The target is a DUF3060 domain-containing protein from Deinococcus, or possibly one domain of it. Its site is a set of strands and an adjoining loop, with both hydrophobic and polar side chains.

Target sequence: MPTSHTSPLAAALVAVLALHGVTAAQSATMTVPGLGQVLAGNATRQTLDCQGGAMTVNGNDNRVTLKGRCLRVSVNGNGNTVTAGTVGQIIVHGRGNAVRWHRAISGTRPAATLTGSGNTTPHY

The binder is a nanobody (VHH), which starts as: QVQLVESGGGLVQPGGRLRLSCAASGFTSGILGMQWYRQSPGTERELVAAINLDTGITDYGDSVKGRFTISRDNAKTTVYLEMNSLKPEDTATYYCSAWEGFRQYWGRGTQVTVSS

Folding the sequences together gives this model.
Amino acid sequence: MPTSHTSPLAAALVAVLALHGVTAAQSATMTVPGLGQVLAGNATRQTLDCQGGAMTVNGNDNRVTLKGRCLRVSVNGNGNTVTAGTVGQIIVHGRGNAVRWHRAISGTRPAATLTGSGNTTPHY
Amino acid sequence: QVQLVESGGGLVQPGGRLRLSCAASGFTSGILGMQWYRQSPGTERELVAAINLDTGITDYGDSVKGRFTISRDNAKTTVYLEMNSLKPEDTATYYCSAWEGFRQYWGRGTQVTVSS
């Protein structure tokens, strides 16, 4: 039983079944010690609370709404759209990602690092 | 096959220093980050340090803050733990851990013994 090296939360989330008659979009959300919260998924629609910490979105074509203050929002993959209220830092790697933000934790805009192509950080 | 290989453990006197390395291989997608944990007999495994491999942002356990430094190589497949001002309380098996997607992987560990 290889249970000692598998997170119970990650295993439970992965076991979300395609009982709805179509291959459901699968995702896992977890808090990683020292690294913050992580959403790993494809083509999902999620609302998550940053709770003053870091949020990482890994995968493609996800649509994520972030509540609360987000110290850091990281996006890795393609075609993701993240909408956040208050953000400190934005980091994006990949193609065609958008991180929409409303307020900066400090200064007039979040510190942003965008790598790849077609990535944007629209202010709304 | 995902593999994490730790090296650099050993016996050192109090006040000494060691550098641990963890080489990662066999991942099919990007690694979110890597961590060092440690465990002494009779205790729970505790986080020592973590680094986000894309941003370089680090975090540390309270007991090692200011003494230990986690870093990464340019290829972002190896992380290091520079351990300074070592104390007998730092004696433990040190484990490298990595996250790919939502899975956590572990190395076999390397022993660090701080003793006169």

All structures and outcomes here are predicted by computation, and none is measured in a laboratory. Numbering runs sequentially along each chain, not by an antibody scheme, and mutated positions always belong to the binder. Each trial is made from the current lead and compared with it, beginning with the starting design.

Q: Trial 1 mutates Q to Y at position 35 in CDR1 and I to S at position 51 in CDR2. Q35 hydrogen-bonds to the backbone of target P33, while I51 only grazes target L35. What happens?

A: The variant ranks lower and has no reliable pose. Tyrosine may be unable to reproduce the glutamine's bond, or serine may loosen the nanobody's own packing.

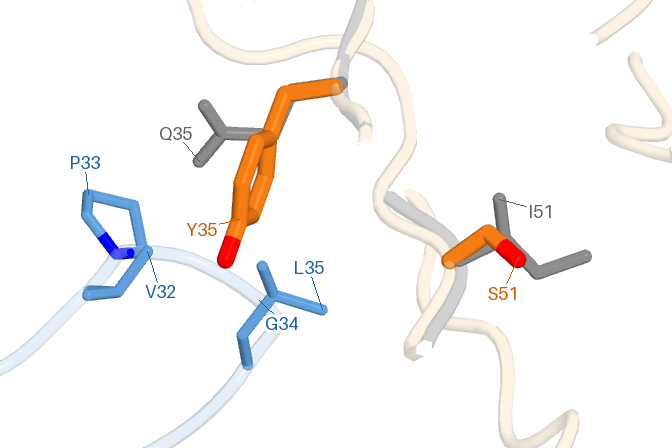
Q to Y at position 35 and I to S at position 51 are overlaid on the earlier pose, with old side chains gray, new ones orange, and target V32, P33, G34 and L35 blue. These views use one predicted model apiece and draw its polar contacts as dashes; the discussion ignores those that don't recur across predictions.

Q: Trial 2 mutates I to M at position 51, beside target L35, and F to I at position 102 in CDR3. F102 rests against target A28, M30 and A40. How does the pair fare?

A: It ranks lower. The binder cannot be placed with confidence, so no contacts explain which mutation is responsible.

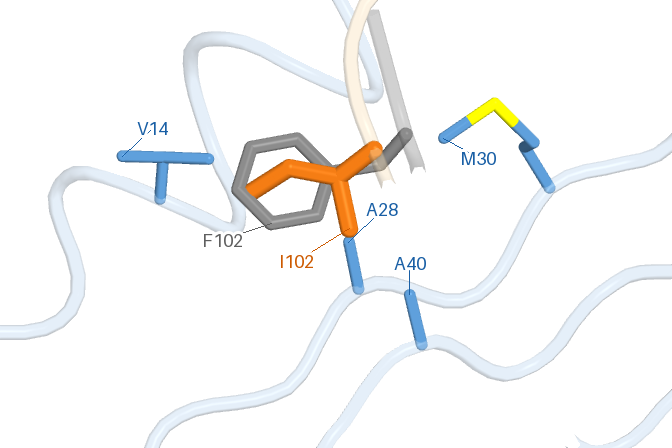
F to I at position 102 is overlaid on the earlier pose near target A28, M30 and A40.

Q: Trial 3 repeats F to I at position 102, now with L to F at position 32 in CDR1. L32 lies against target L35, V38 and T56. What follows?

A: This design ranks higher and becomes the current lead. F32 covers target L35 and V38, I102 keeps its predecessor's partners, and binder D54 gains a hydrogen bond to target N76. An aromatic ring plausibly suits that hydrophobic patch, though neither mutation is tested alone.

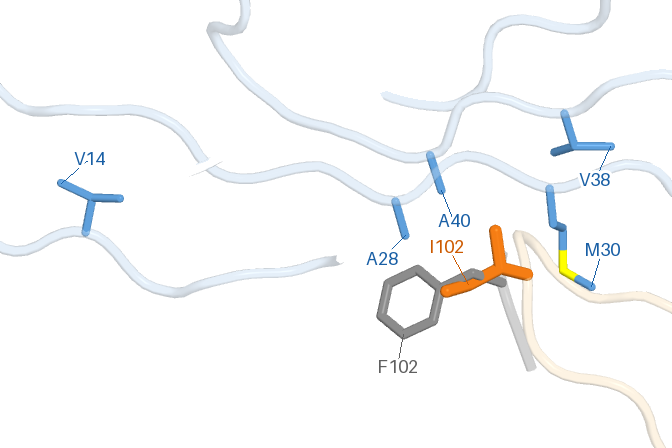
F to I at position 102 appears with target A28, M30, V38 and A40.

Q: Trial 4 mutates I to V at position 51 and G to A at position 101 in CDR3. I51 brushes target L35, and G101 skims target V38 and N58. Does the ranking move?

A: It stays about level, and the current lead is kept. Both positions remain peripheral, with A101 also brushing target A40, while binder D54 loses its bond to target N76. These small changes seem tolerated.

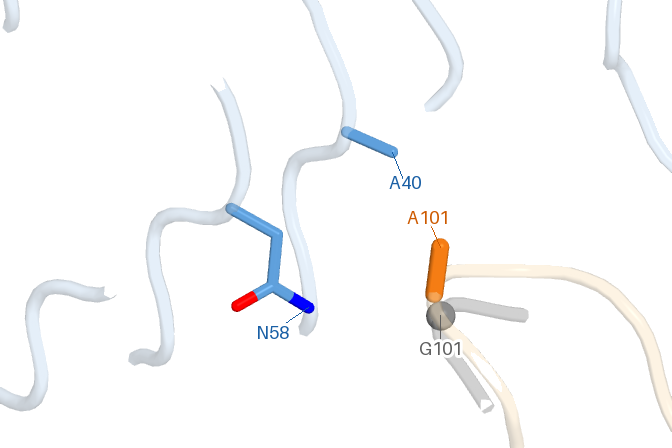
G to A at position 101 is shown beside target A40 and N58.

Q: Trial 5 mutates W to F at position 99 and I to L at position 102. W99 sits on target M30 and V32, and I102 on target A28, M30 and A40. How does this CDR3 do?

A: The design ranks lower, with no dependable pose. The smaller ring may cover the hydrophobic surface less well, although leucine's different branching could also matter.

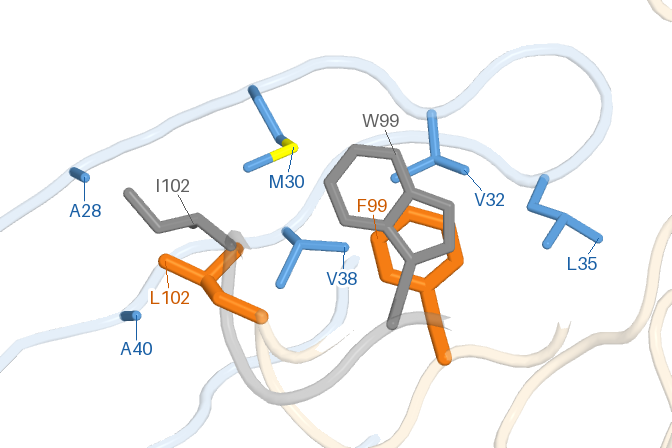
W to F at position 99 and I to L at position 102 appear with target A28, M30, V32 and A40.

Q: Trial 6 mutates D to Y at position 54 and D to S at position 59, both in CDR2. D54 hydrogen-bonds to target N76 and leans on H93, while D59 touches target G34. What is the result?

A: The variant ranks higher, and both mutations carry forward. Y54 lies against target N76 and H93 without the old bond, while S59 hydrogen-bonds to the backbone of target G34. A small hydroxyl may suit that loop better than a carboxylate, but the credit cannot be divided.

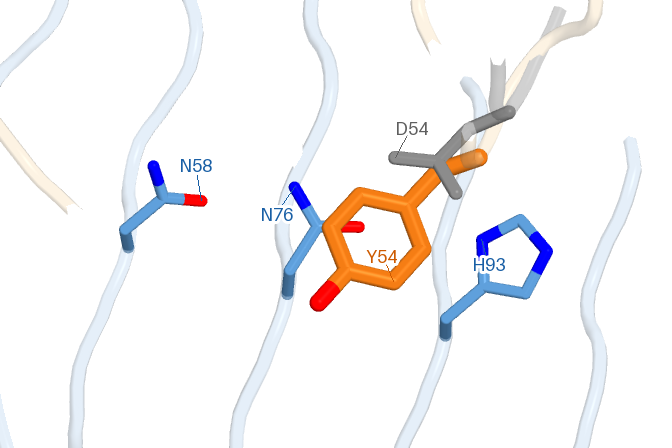
D to Y at position 54 is shown with target N58, N76 and H93.

Q: Trial 7 mutates Y to W at position 54 and I to V at position 102. Y54 meets target N76 and H93, and I102 meets target A28, M30 and A40. Where does it rank?

A: Lower than the current lead. W54 no longer contacts target H93, and V102 falls short of target A40. Reduced packing at either spot may be the cost in this setting.

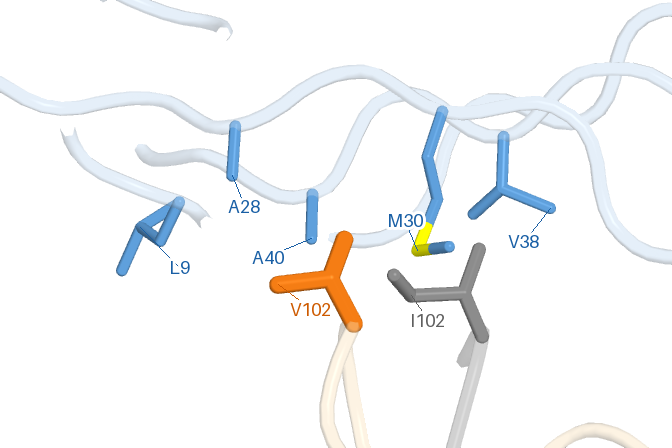
I to V at position 102 is drawn with target A28, M30, V38 and A40.

Q: Trial 8 mutates I to F at position 51, N to F at position 52 and W to D at position 99. I51 grazes target L35, N52 grazes target L35 and T56, and W99 covers target M30 and V32. What happens?

A: The design ranks far lower and yields no trustworthy pose. Placing a charge against hydrophobic side chains is a likely penalty, and the added rings may crowd CDR2.

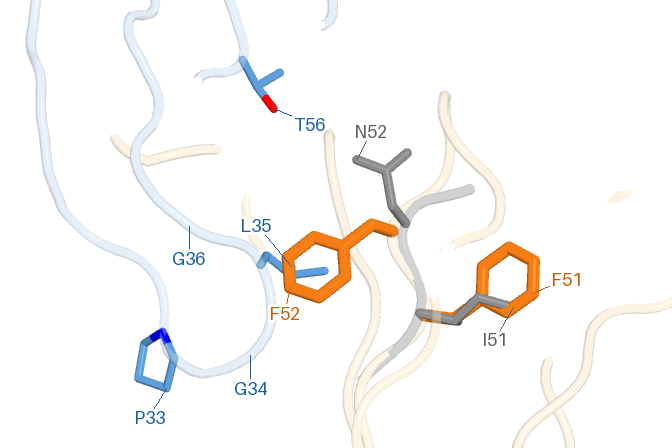
I to F at position 51 and N to F at position 52 are overlaid on the earlier pose near target G34, L35 and T56.

Q: Trial 9 mutates Y to F at position 54 and S to W at position 59. Y54 rests on target N76 and H93, and S59 bonds to the backbone of target G34. How does this compare?

A: It ranks lower. F54 keeps both partners, whereas W59 touches target G34 without a hydrogen bond, making position 59 the likelier cause.

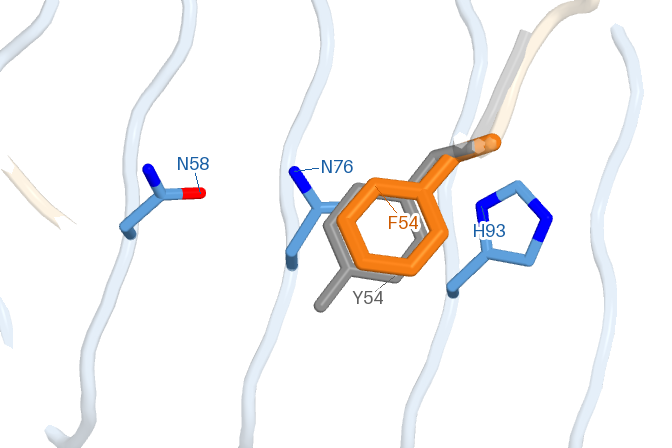
Y to F at position 54 appears beside target N58, N76 and H93.

Q: Trial 10 mutates M to W at position 34 in CDR1 and G to W at position 101. M34 just reaches target L35, and G101 skims target V38, A40 and N58. What does the added bulk do?

A: The variant ranks lower. W101 settles against target N58 and G59, but W34 makes no consistent target contact. The large rings may disturb the binder's own loops more than the new packing repays.

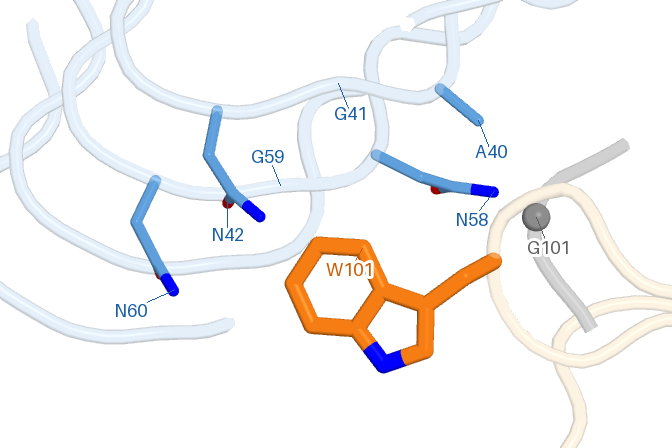
G to W at position 101 is shown with target A40, N58 and G59.

Q: Trial 11 mutates I to V at position 57 in CDR2 and S to G at position 59. I57 lies along target R72, and S59 bonds to target G34. What comes of trimming both?

A: The trimmed design ranks lower. V57 still reaches target R72, but binder G59 has no lasting contact, which suggests that the serine hydroxyl is useful.

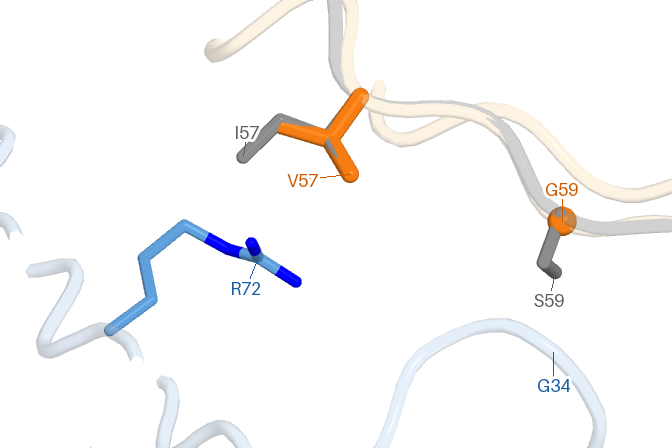
I to V at position 57 and S to G at position 59 appear with target G34 and R72, the old binder overlaid on the new pose.

Q: Trial 12 mutates Q to Y at position 35 and I to Y at position 102. Q35 bonds to the backbone of target P33, and I102 contacts target A28, M30 and A40. How do the tyrosines fare?

A: This variant ranks far lower, and its placement is uncertain. Losing the glutamine's bond would also fit trial 1, though a bulky ring with a hydroxyl at position 102 may contribute.

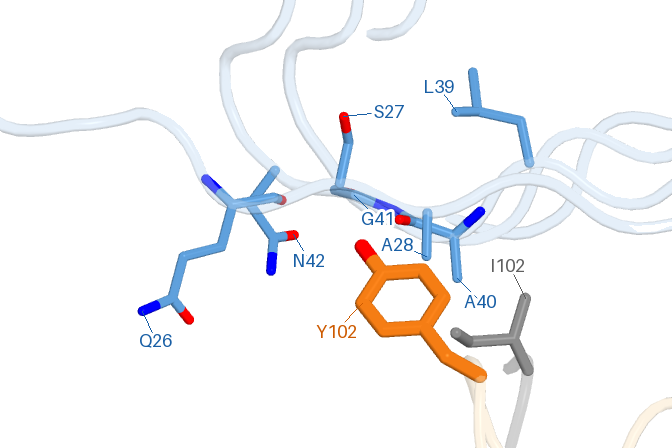
I to Y at position 102 is overlaid on the earlier pose near target Q26, A28 and A40.

Q: Trial 13 mutates F to L at position 32, Y to L at position 54 and S to N at position 59. On the target, F32 covers L35 and V38, Y54 meets N76 and H93, and S59 bonds to G34. What is the outcome?

A: The design ranks lower. L32 regains target T56 and N59 preserves the backbone bond, while L54 loses target H93. The contacts give no clear explanation, though leucine offers less surface than a ring at position 32.

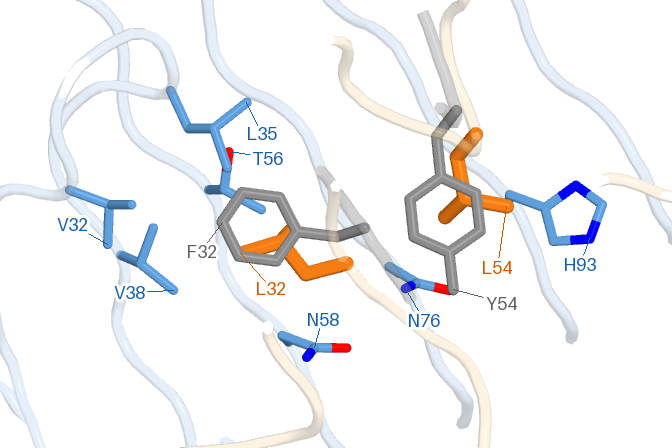
F to L at position 32 and Y to L at position 54 appear with target L35, V38, T56, N76 and H93.

Q: Trial 14 mutates I to W at position 51, Y to R at position 54 and I to K at position 57. On the target, I51 grazes L35, Y54 meets N76 and H93, and I57 lies along R72. Where does this land?

A: It ranks far lower, without a credible pose. New positive charges near target R72 may be repelled, and tryptophan may not fit at position 51.

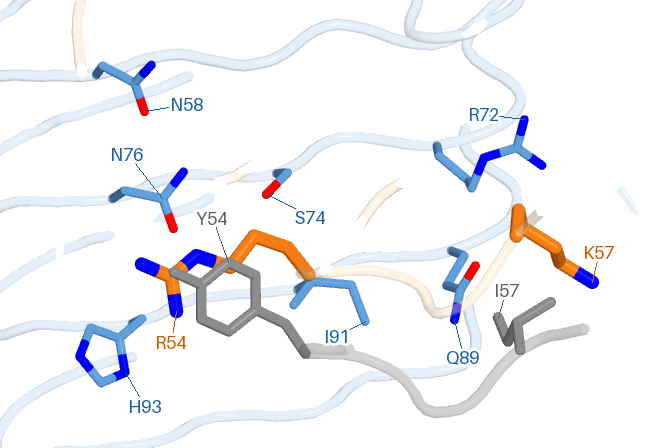
Y to R at position 54 and I to K at position 57 are drawn with target R72, S74, N76 and H93.

Q: Trial 15 mutates F to W at position 32, Y to N at position 54 and I to V at position 102. On the target, F32 covers L35 and V38, Y54 meets N76 and H93, and I102 contacts A28, M30 and A40. What happens?

A: The design ranks far higher and becomes the current lead. W32 spans target V32, L35, V38, T56 and N58, N54 hydrogen-bonds to target N76, and V102 sits on target A28, T29 and M30. The broad indole and the amide pairing probably help, though no mutation is isolated. Valine also appears in trial 7, so it seems less likely to drive the gain.

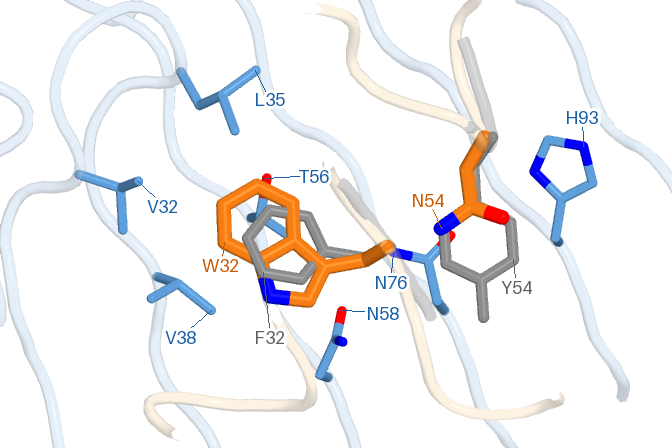
F to W at position 32 and Y to N at position 54 appear with target V32, L35, V38, T56, N58 and N76.

Q: Trial 16 mutates M to L at position 34, N to R at position 54 and G to F at position 101. M34 grazes target L35, N54 bonds to target N76, and G101 skims target V38, A40 and N58. How does it rank?

A: Far lower. L34 remains marginal, and R54 loses the bond to target N76, although its backbone bonds to target H93. F101 presses on target A40 and N58, while binder W32 loses target T56. The bulkier residues may unsettle the fit at positions 32 and 54.

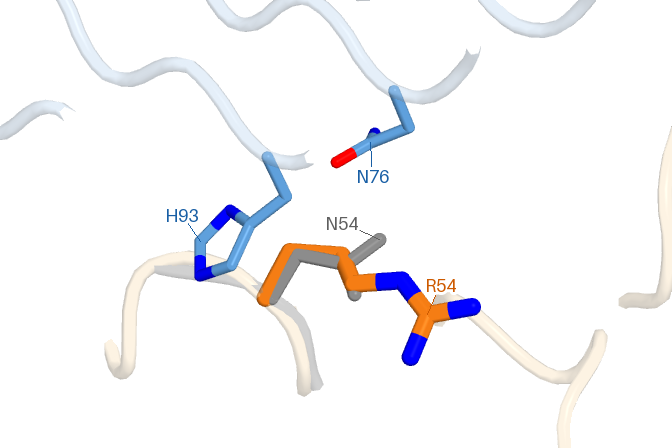
N to R at position 54 is shown beside target N76 and H93.

Q: Trial 17 mutates W to F at position 32, I to L at position 57 and V to M at position 102. W32 spans target V32, L35, V38, T56 and N58, I57 meets target R72, and V102 sits on target A28, T29 and M30. What follows?

A: The variant ranks far lower. F32 retains only target V38 and N58, while L57 keeps its partner and M102 adds target V38 and A40. Lost coverage at position 32 is the most plausible cause.

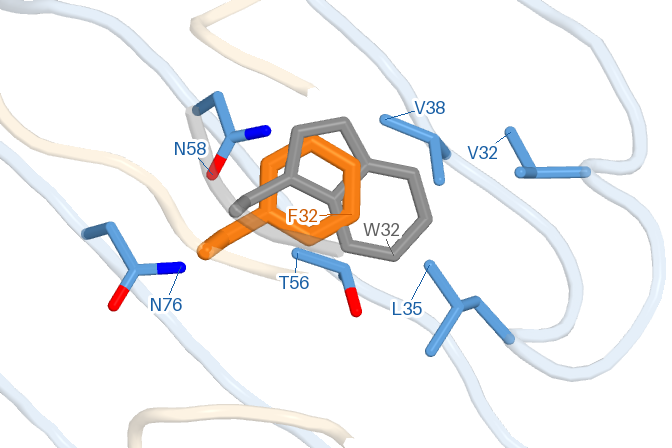
W to F at position 32 is drawn with target V32, L35, V38, T56 and N58.

Q: Trial 18 mutates G to L at position 33, N to D at position 52 and V to I at position 102. G33 brushes target L35, N52 brushes target L35 and T56, and V102 rests on target A28, T29 and M30. What is the effect?

A: The design ranks far lower, and the binder shifts. L33 grazes target V32 and L35, D52 hydrogen-bonds to target N76, and I102 moves to target Q26 and A40. Binder W32 loses target V32 and T56, and binder A50 loses target G34. A side chain at position 33 may push the neighboring tryptophan out of place.

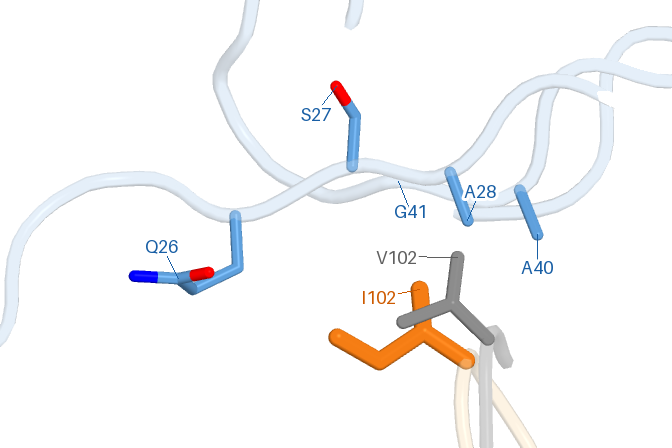
V to I at position 102 appears with target Q26, A28 and A40, the old binder overlaid on the new pose.

Q: Trial 19 mutates N to W at position 54 and S to P at position 59. N54 hydrogen-bonds to target N76, and S59 to the backbone of target G34. How does the pair do?

A: It ranks lower. W54 lies against target N76 and H93 and P59 against target G34, but both bonds disappear, and binder A50 loses target G34. Packing apparently fails to replace these polar interactions.

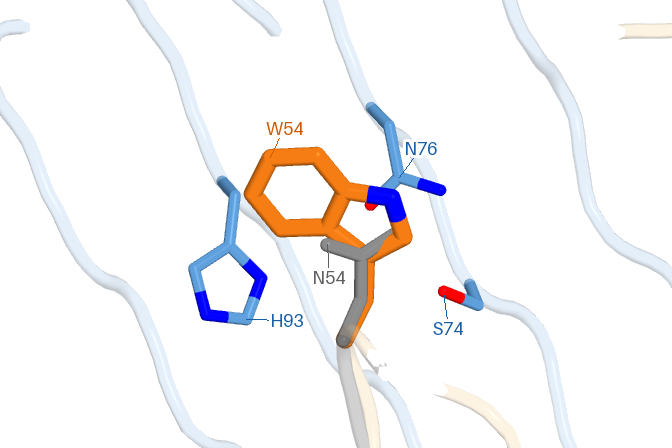
N to W at position 54 is shown with target S74, N76 and H93.

The best design overall comes from trial 15. It ranks far higher than the start, has a confidently predicted interface, and differs by binder W32, N54, S59 and V102.

Final sequence: QVQLVESGGGLVQPGGRLRLSCAASGFTSGIWGMQWYRQSPGTERELVAAINLNTGITSYGDSVKGRFTISRDNAKTTVYLEMNSLKPEDTATYYCSAWEGVRQYWGRGTQVTVSS

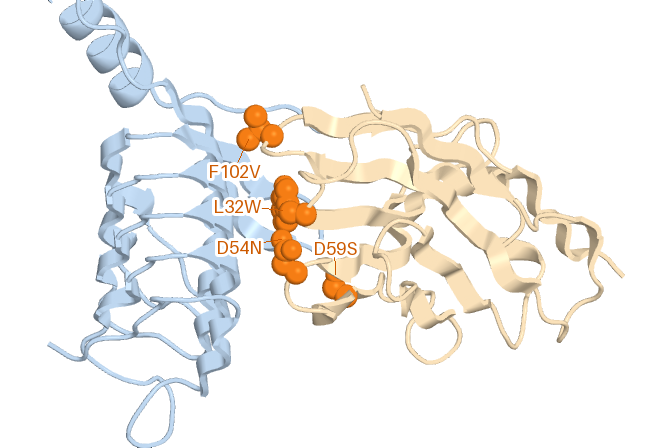
The final complex has the target in pale blue and the binder in pale orange, with side chains that differ from the start as orange spheres.

Against this target, the predictions favor broad hydrophobic coverage flanked by neutral hydrogen-bonding side chains. Binder position 32 prefers tryptophan, spread across target V32, L35, V38, T56 and N58. Binder W99 covers target M30 and V32, and a compact hydrophobic residue such as V102 fits beside it, over target A28 to M30. The binder's polar anchors are Q35 and S59, bonded to the backbone of target P33 and G34 respectively, and N54, paired with target N76. Binder L47 and A50 support the contact around that target loop, while binder T55 and I57 rest on target I91 and R72.

The predictions disfavor designs that shrink either tryptophan, give up the backbone bonds from binder positions 35 and 59, put positive charge at 54 or 57, or add bulk at the lightly touching positions 33, 34, 51, 52 and 101. Because every trial combines mutations, these preferences for individual positions remain inferences.